# Fitting a minibinder to an FHA domain protein

The target is an FHA domain-containing protein from unclassified Acidobacteriota, and the sequence used here may be just one domain of it. The site spans several strands and their neighbouring loops, and mixes nonpolar, polar and charged side chains.

Target sequence: MVPSGAEDSTVKATSFGRNLRLPAGKRVSLYVASGPEKGRTHVCKQPLVAIGRGNVDLVLEDPQVSQSHCVVEIMGERILLRDLGSTNGTYVNGRPVREVALEHMSEFRVGDHTIVLLVSPSEAPG

Starting binder, 71 residues: QLPPREERVEFVDEGVAALGEFMPAPEALFKYILVEFERVYGSAPEEELRRAFEVAHRRHLRERARAAGLQ

Computed backbone of the complex, before any changes:
């Protein structure tokens, strides 16, 4: 009898949000480096940051941007960019991505906006 | 291959429970769960998942209100 591994005692196949946390001692920011909203900086206050034209954390006023366009997932030192099924795509190095790791100074494009991920030390109180 | 309906509902329930505090806007949260479902299973029955999401999200909002002492 060959034991089936399907339906073994694993309670859940998913682990949504288990590793979502802001990195200790650091600040994660999204800087709009080009496009109609150039110059804006969004400091990430939560480890899941939605970007889009609608009711999201970083709002871009751009007809090329979907209502819920993409999300930045912060898992301590590990940061991912994920497209949320956007109409026009999320681009890194000129190519559309579904999911890609980001590092300090990584750039990505959403509509007519270029956004830069910045990871900097939090200032310690003196 | 899509999982049974019970597991599809459970997937949505778990996503809402785990992520609802981080992404309070419901459409963004639903899209996240939908994309994750598609990544895991290869396709996603959007209308069915949206109905499951609406139920789970209403429950989530009630639980957050209770935890905040609004009862």
């Amino acid at each position: 009898m060959v034991p089936s591994g399907a339906e073994d005692s694993t309670v859940k196949a998913t682990s949504f949000g288990r590793n979502l946390r802001l990195p200790a001692g650091k600040r994660v920011s999204l800087y709009v480096a080009s496009g109609p909203e150039k110059g804006r900086t969004h400091v990430c206050k939560q480890p899941l940051v939605a970007i889009g034209r609608g009711n999201v954390d970083l709002v871009l006023e751009d007809p090329q941007v979907s209502q819920s366009h993409c999300v930045v997932e912060i898992m301590g030192e590990r940061i991912l960019l994920r497209d949320l099924g956007s109409t026009n795509g999320t681009y890194v190095n000129g190519r559309p991505v579904r999911e890609v790791a980001l590092e300090h100074m990584s750039e990505f494009r959403v509509g007519d906006h270029t956004i830069v991920l910045l990871v900097s030390p939090s200032e310690a109180p003196g | 291959q899509l999982p049974p309906r019970e597991e599809r509902v459970e997937f949505v329930d778990e996503g809402v429970a785990a992520l609802g505090e981080f992404m309070p806007a419901p459409e963004a949260l639903f899209k996240y769960i939908l994309v994750e479902f598609e990544r895991v299973y290869g396709s996603a029955p959007e209308e069915e998942l949206r109905r499951a999401f609406e139920v789970a999200h209403r429950r989530h909002l009630r639980e957050r209100a209770r935890a905040a002492g609004l009862q």

The binder meets this site with helix 1, helix 2 and the loop between them. All structures and binding outcomes here are computed, not measured. Each candidate is made from the template, the best design so far, and compared with it.

## Helix 1 and its surroundings

What does E7S/F22Q/E36D do to the starting design?

Result: The candidate is a poorer predicted binder. The binder's Phe22 rests against target Leu20, Pro47 and Leu48, a nonpolar patch that Gln22 only grazes. Asp36 keeps the salt bridge to target Arg82, and position 7 has no lasting contact either way. Losing the aromatic ring is a plausible cause, though the three changes are not separated.

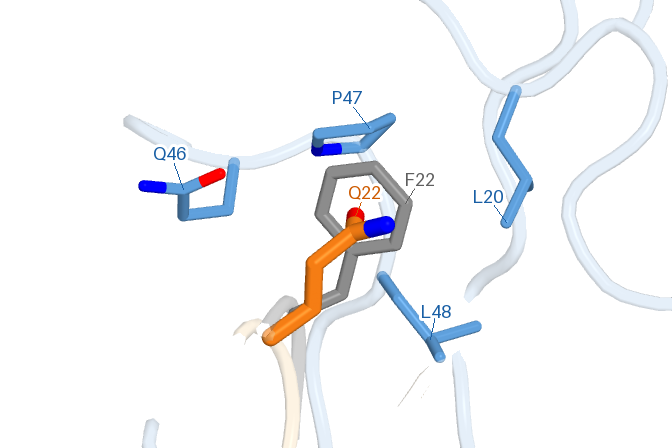
F22Q, with the old side chain in gray, the new one in orange, and target Leu20, Gln46, Pro47 and Leu48 in blue. In every panel, a dashed line is a polar contact in that particular model; the discussion ignores those that don't recur across predictions.

How does E14M/G15A/A25G compare?

Result: Predicted binding is about the same, and the template stays. The binder's Met14 settles against target Ala13 and Thr14, and Ala15 against Phe16, where the old residues made only glancing contact. Gly25 loosens its hold on target Asn55, and other contacts with Val71 and Phe16 lapse, so gains and losses may cancel.

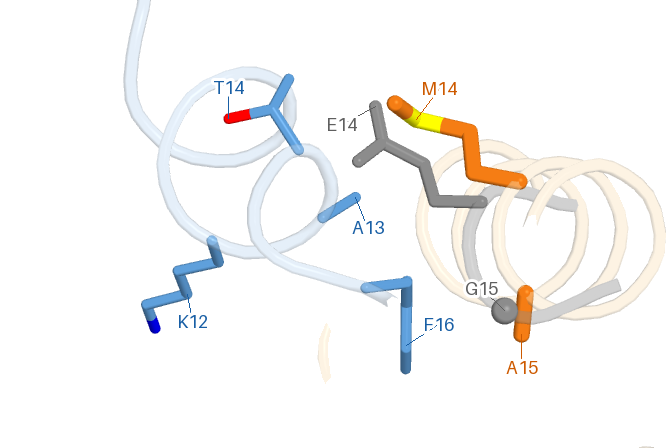
E14M and G15A beside target Lys12, Ala13, Thr14 and Phe16.

What about G15F alone?

Result: This makes a poorer predicted binder. Gly15 only brushes target Phe16, while the new ring lies against target Ala13. The binder's Phe11, Ala18 and Glu36 all lose Phe16, suggesting that a bulky residue here disturbs the fit around that target ring.

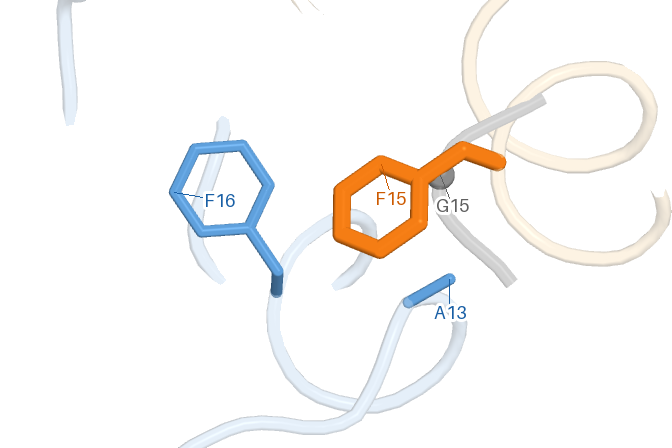
G15F with target Ala13 and Phe16.

## The faces of the two helices

What happens with K31L?

Result: It is a poorer predicted binder. The binder's Lys31 lies against target Leu84, whereas Leu31 only skims Leu84 and Ser68. Lysine has a long hydrocarbon stem beneath its charge, which may reach this surface more easily than branched leucine does.

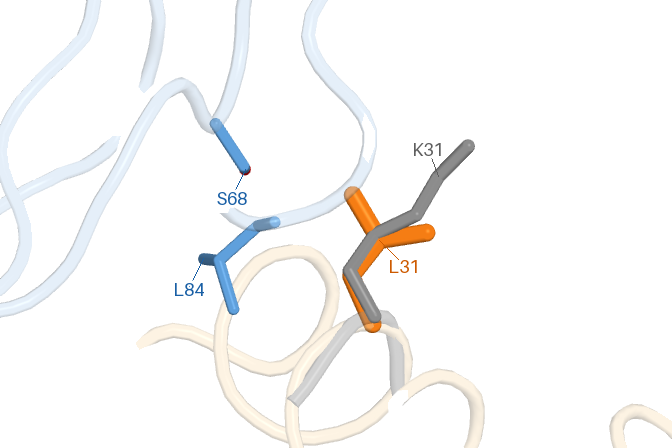
K31L near target Ser68 and Leu84.

How does F11I fare?

Result: The candidate is a comparable predicted binder and is not carried forward. Ile11 meets target Phe16 as Phe11 does, while on helix 2 the binder's Ile33 gains that contact and Tyr32 loses it. Position 11 does not appear to need an aromatic ring.

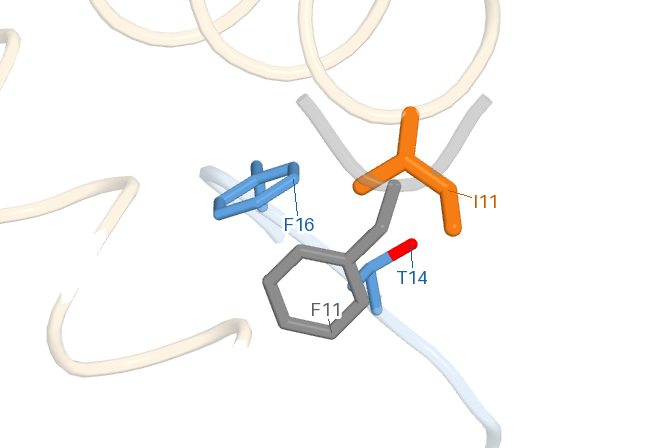
F11I beside target Thr14 and Phe16.

What is the effect of Y32W?

Result: The change gives a poorer predicted binder. The binder's Tyr32 touches target Phe16, Val71 and Leu84 and hydrogen bonds to Glu73 and Arg82. Trp32 keeps these neighbours but loses the hydrogen bond to Arg82. Its larger ring may fit less comfortably, although the contacts alone do not settle the cause.

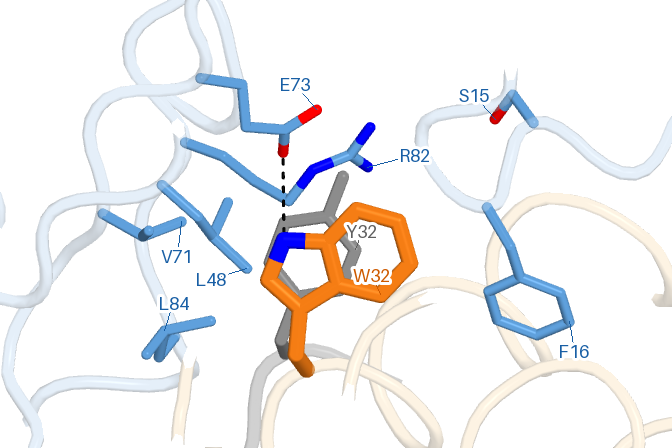
Y32W among target Phe16, Val71, Glu73, Arg82 and Leu84.

## The end of helix 1 and the rim of the site

Where does E14G/F22N/M23P lead?

Result: This is a far poorer predicted binder. Asn22 trades the target's Leu20, Pro47 and Leu48 for contact and a backbone hydrogen bond with Gln46. Pro23 gives up methionine's contacts with target Leu48 and Val71, while position 14 stays marginal. The lost nonpolar packing probably matters, but no single change can be blamed.

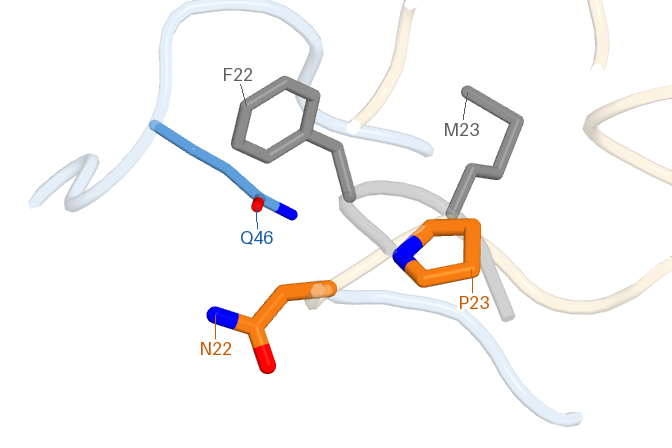
F22N and M23P near target Gln46, with the old binder laid onto the new pose.

What does F22A do by itself?

Result: It yields a poorer predicted binder. Ala22 makes only faint contact with target Gln46 and Leu48, leaving the patch that phenylalanine covers. This isolates position 22 and supports the idea that a large nonpolar side chain is useful there.

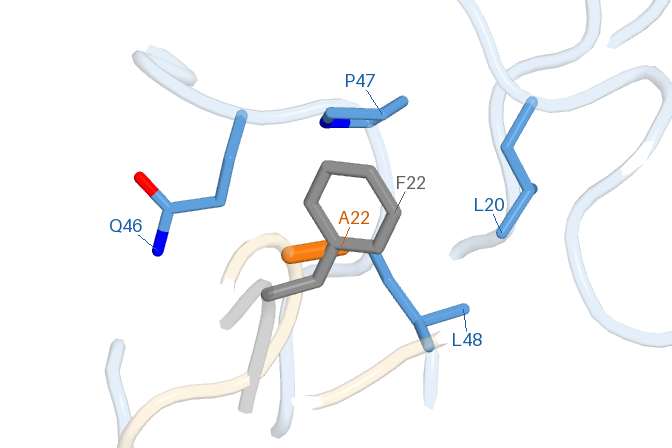
F22A with target Leu20, Gln46, Pro47 and Leu48.

And E7Q?

Result: Predicted binding is essentially unchanged, so the template keeps Glu7. That binder residue has no stable partner on the target, and Gln7 merely brushes target Thr10. The charge seems to matter little this far out.

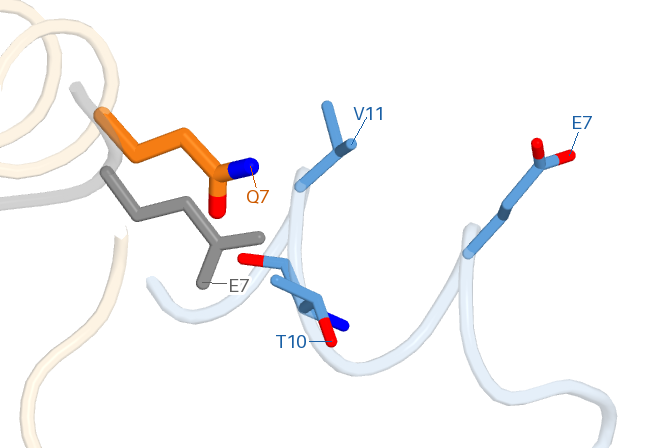
The binder's E7Q near target Glu7, Thr10 and Val11.

How does E14L/E27I/E38F turn out?

Result: The candidate is a poorer predicted binder. Leu14 firms up a light contact with target Phe16, but position 27 still only grazes Ser68 and position 38 stays clear of the target. These contacts do not explain the decline. One possibility is that the changes leave nonpolar surface exposed to water.

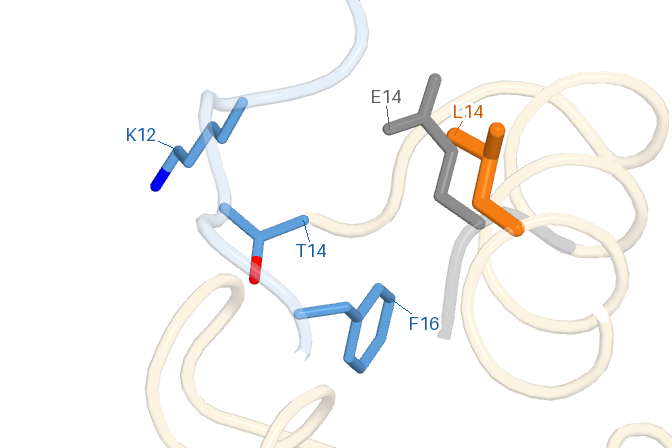
E14L beside target Lys12, Thr14 and Phe16.

## The surface around target Leu48

What happens with Y32L?

Result: The candidate is a better predicted binder and becomes the template. Leu32 gives up tyrosine's hydrogen bonds to target Glu73 and Arg82 and nestles against Leu48, Arg82 and Leu84. The binder's Met23 shifts from target Val71 to Ala50, and its Ile33 reaches Phe16. Taken with Y32W, this suggests that a compact nonpolar fit matters more here than a ring or its hydrogen bonds.

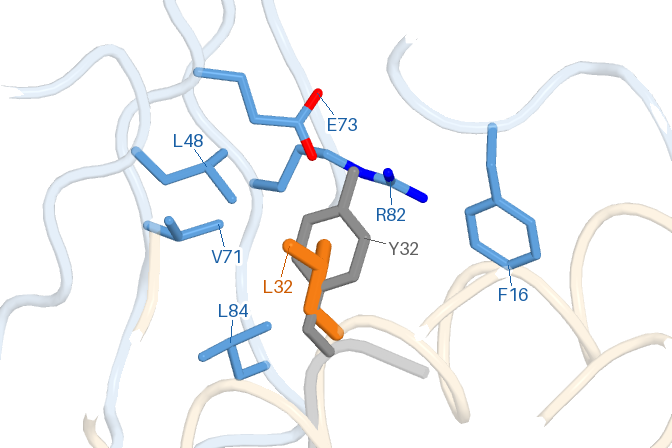
Y32L among target Phe16, Leu48, Val71, Glu73, Arg82 and Leu84.

With Leu32 in place, what does M23F do?

Result: It makes a poorer predicted binder. Met23 touches target Leu48 and Ala50, while Phe23 touches Leu48 and Val71. The binder's Leu32 also loses Leu48, so the rigid ring may interfere with packing that flexible methionine allows.

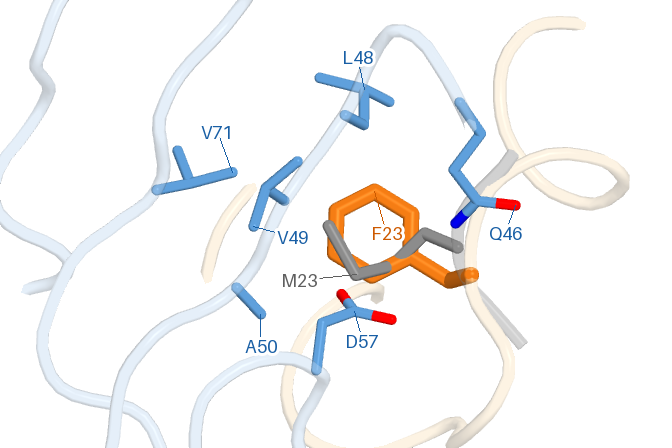
M23F near target Leu48, Ala50 and Val71.

How about M23V?

Result: This one is a far poorer predicted binder. Val23 holds on to target Leu48 but loses Ala50, and a new backbone hydrogen bond between binder Phe22 and target Gln46 does not compensate. Valine is probably too short to fill methionine's place.

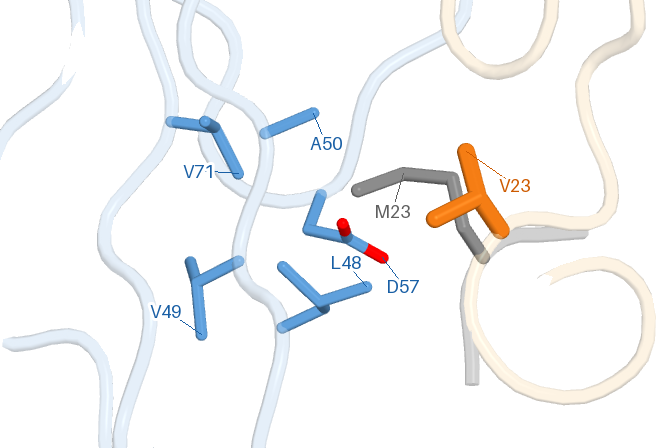
M23V near target Leu48, Ala50 and Val71.

What follows from L19Q?

Result: A far poorer predicted binder emerges. The binder's Leu19 spans target Phe16 and Leu48, whereas Gln19 retains only Leu48. A polar amide is costly to bury without hydrogen bond partners, which may explain why it suits this greasy spot so badly.

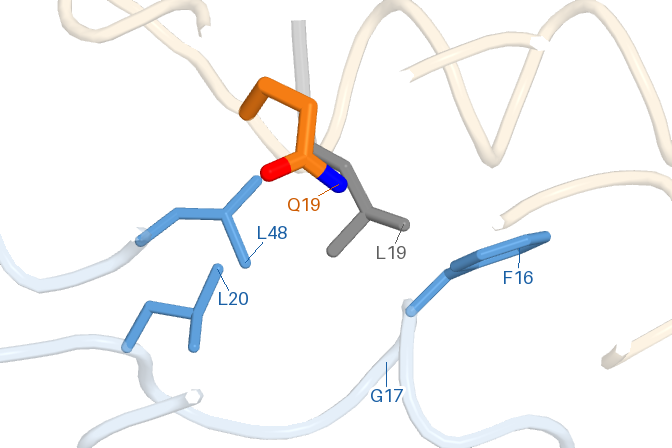
L19Q with target Phe16, Gly17, Leu20 and Leu48.

## The connecting loop and helix 2

How does P24G/E36D/L70R compare?

Result: It is a better predicted binder, and all three changes join Leu32 in the template. Glu36 touches target Phe16 and pairs with Arg82. Asp36 leaves Phe16 and forms salt bridges with both Arg18 and Arg82, despite lying near the like-charged target Glu73. Binder positions 24 and 70 have no lasting contact before or after.

The added salt bridge is an appealing explanation, but E36D is never tested alone. In E7S/F22Q/E36D, on the earlier template, it does not pair with Arg18.

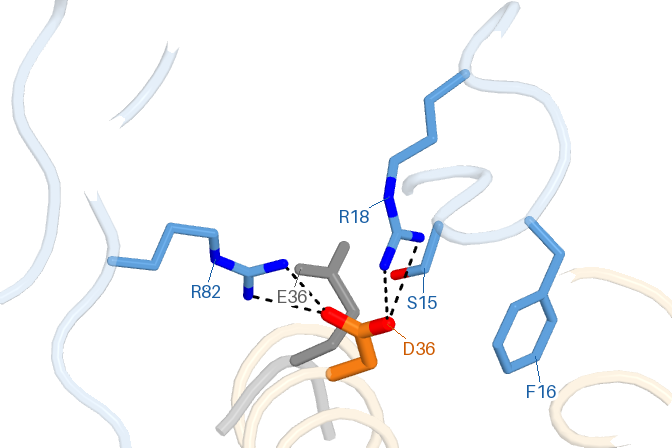
E36D with target Ser15, Phe16, Arg18 and Arg82.

What is the effect of F11Y/M23Q/K31V?

Result: The combination is a far poorer predicted binder. Tyr11 keeps target Phe16, and Val31 keeps Leu84 while adding Ser68. Gln23 stays on target Leu48 but exchanges Ala50 for a hydrogen bond to Asp57. A cost at position 23 would match the other replacements of methionine, though any of these changes may contribute.

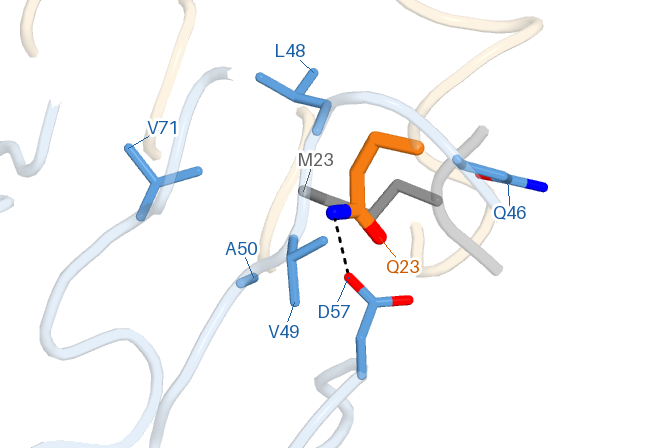
M23Q near target Leu48, Ala50, Asp57 and Val71.

Where does A25D/A28V/V35I lead?

Result: It gives a far poorer predicted binder. Asp25 weakens alanine's contact with target Asn55. Val28 meets target Ala50 and Leu84 but loses the backbone hydrogen bond to Ser68, while Ile35 stays against Leu84. All three side chains grow, so together they may keep the binder from seating closely.

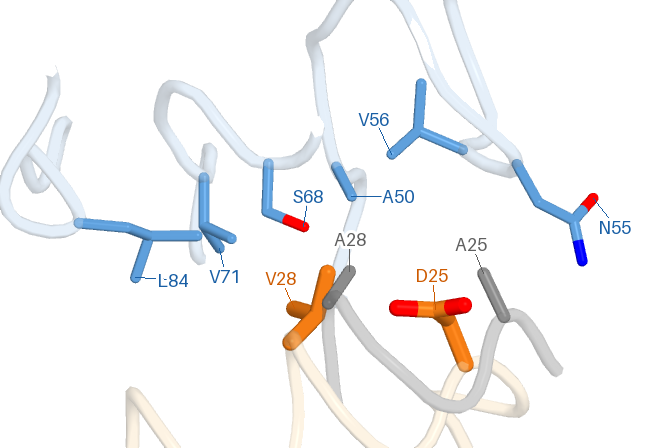
A28V and A25D among target Ala50, Asn55, Ser68 and Leu84.

What does V40A do?

Result: The candidate is a similar predicted binder, and the template stands. The binder's Val40 only skims target Ser15, and Ala40 has no persistent contact, so there seems little to lose by trimming it.

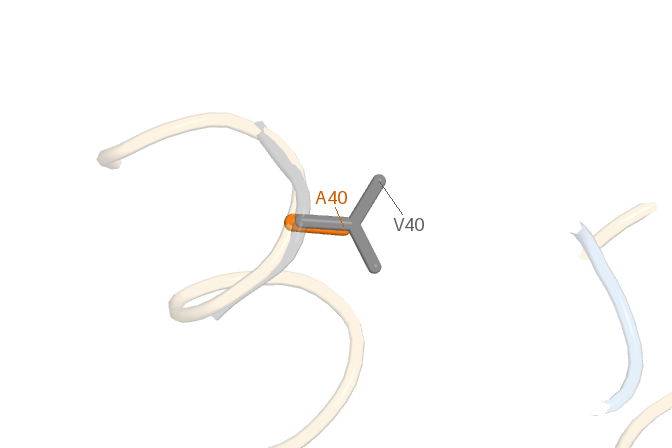
V40A, with the old binder laid onto the new pose and no target residue close enough to draw.

How does G15Q/V35P/E38K fare?

Result: It is a far poorer predicted binder. Pro35 loses valine's contact with target Leu84, and Lys38 loses a faint one with Arg98. Gln15 only grazes target Phe16 and Arg18, while the binder's Glu14, Ala18 and Leu19 all part from Phe16. Proline may distort helix 2, and bulk at position 15 may disturb its neighbours as in G15F, but the effects cannot be separated.

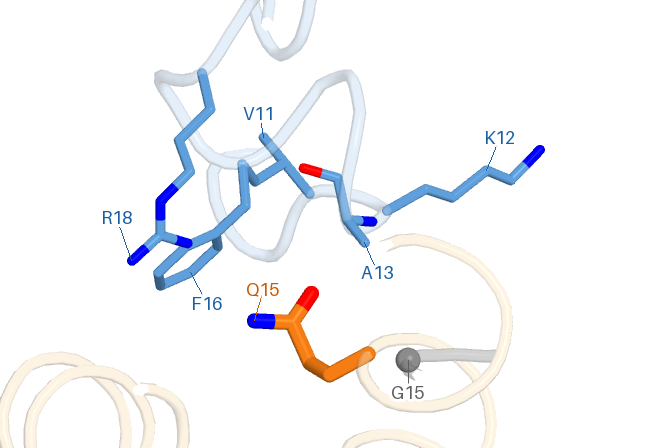
G15Q near target Ala13, Phe16 and Arg18.

## The whole interface

The best design carries P24G/Y32L/E36D/L70R. It is a far better predicted binder than the starting design, and its interface is modelled with confidence.

Final sequence: QLPPREERVEFVDEGVAALGEFMGAPEALFKLILVDFERVYGSAPEEELRRAFEVAHRRHLRERARAAGRQ

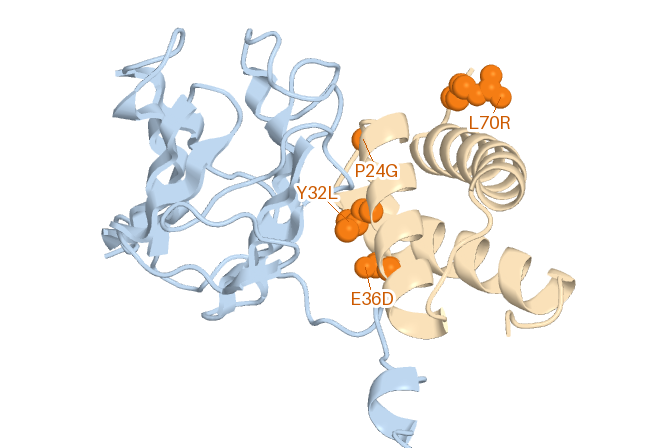
The final complex, with the target in pale blue, the binder in pale orange and the side chains that differ from the start as orange spheres.

The predictions favor a binder that covers target Phe16, Leu48 and Leu84 with nonpolar side chains of well-matched size. On the binder, that means leucine at 19 to span Phe16 and Leu48, a large ring at 22 for the patch around Pro47, flexible methionine at 23 to reach Ala50, and leucine in preference to tyrosine or tryptophan at 32. The binder's Lys31 and Val35 complete the cover of Leu84, while position 11 accepts phenylalanine or isoleucine.

Around this core, the favored design places Asp36 by target Arg18 and Arg82, although its benefit is seen only together with Gly24 and Arg70. It also pairs binder Arg39 with target Glu99 and keeps small residues at 15, 25 and 28, with Ala28 making a backbone hydrogen bond to target Ser68. Binder positions 7 and 40 tolerate the single changes tried.

The predictions argue against a polar residue at 19, trimming Phe22, replacing Met23, leucine at 31 and bulky side chains at 15. With less certainty, since these changes come in groups, they also disfavor proline within helix 2, larger residues at 25 and 28, and nonpolar groups on the rim that find little target surface to cover.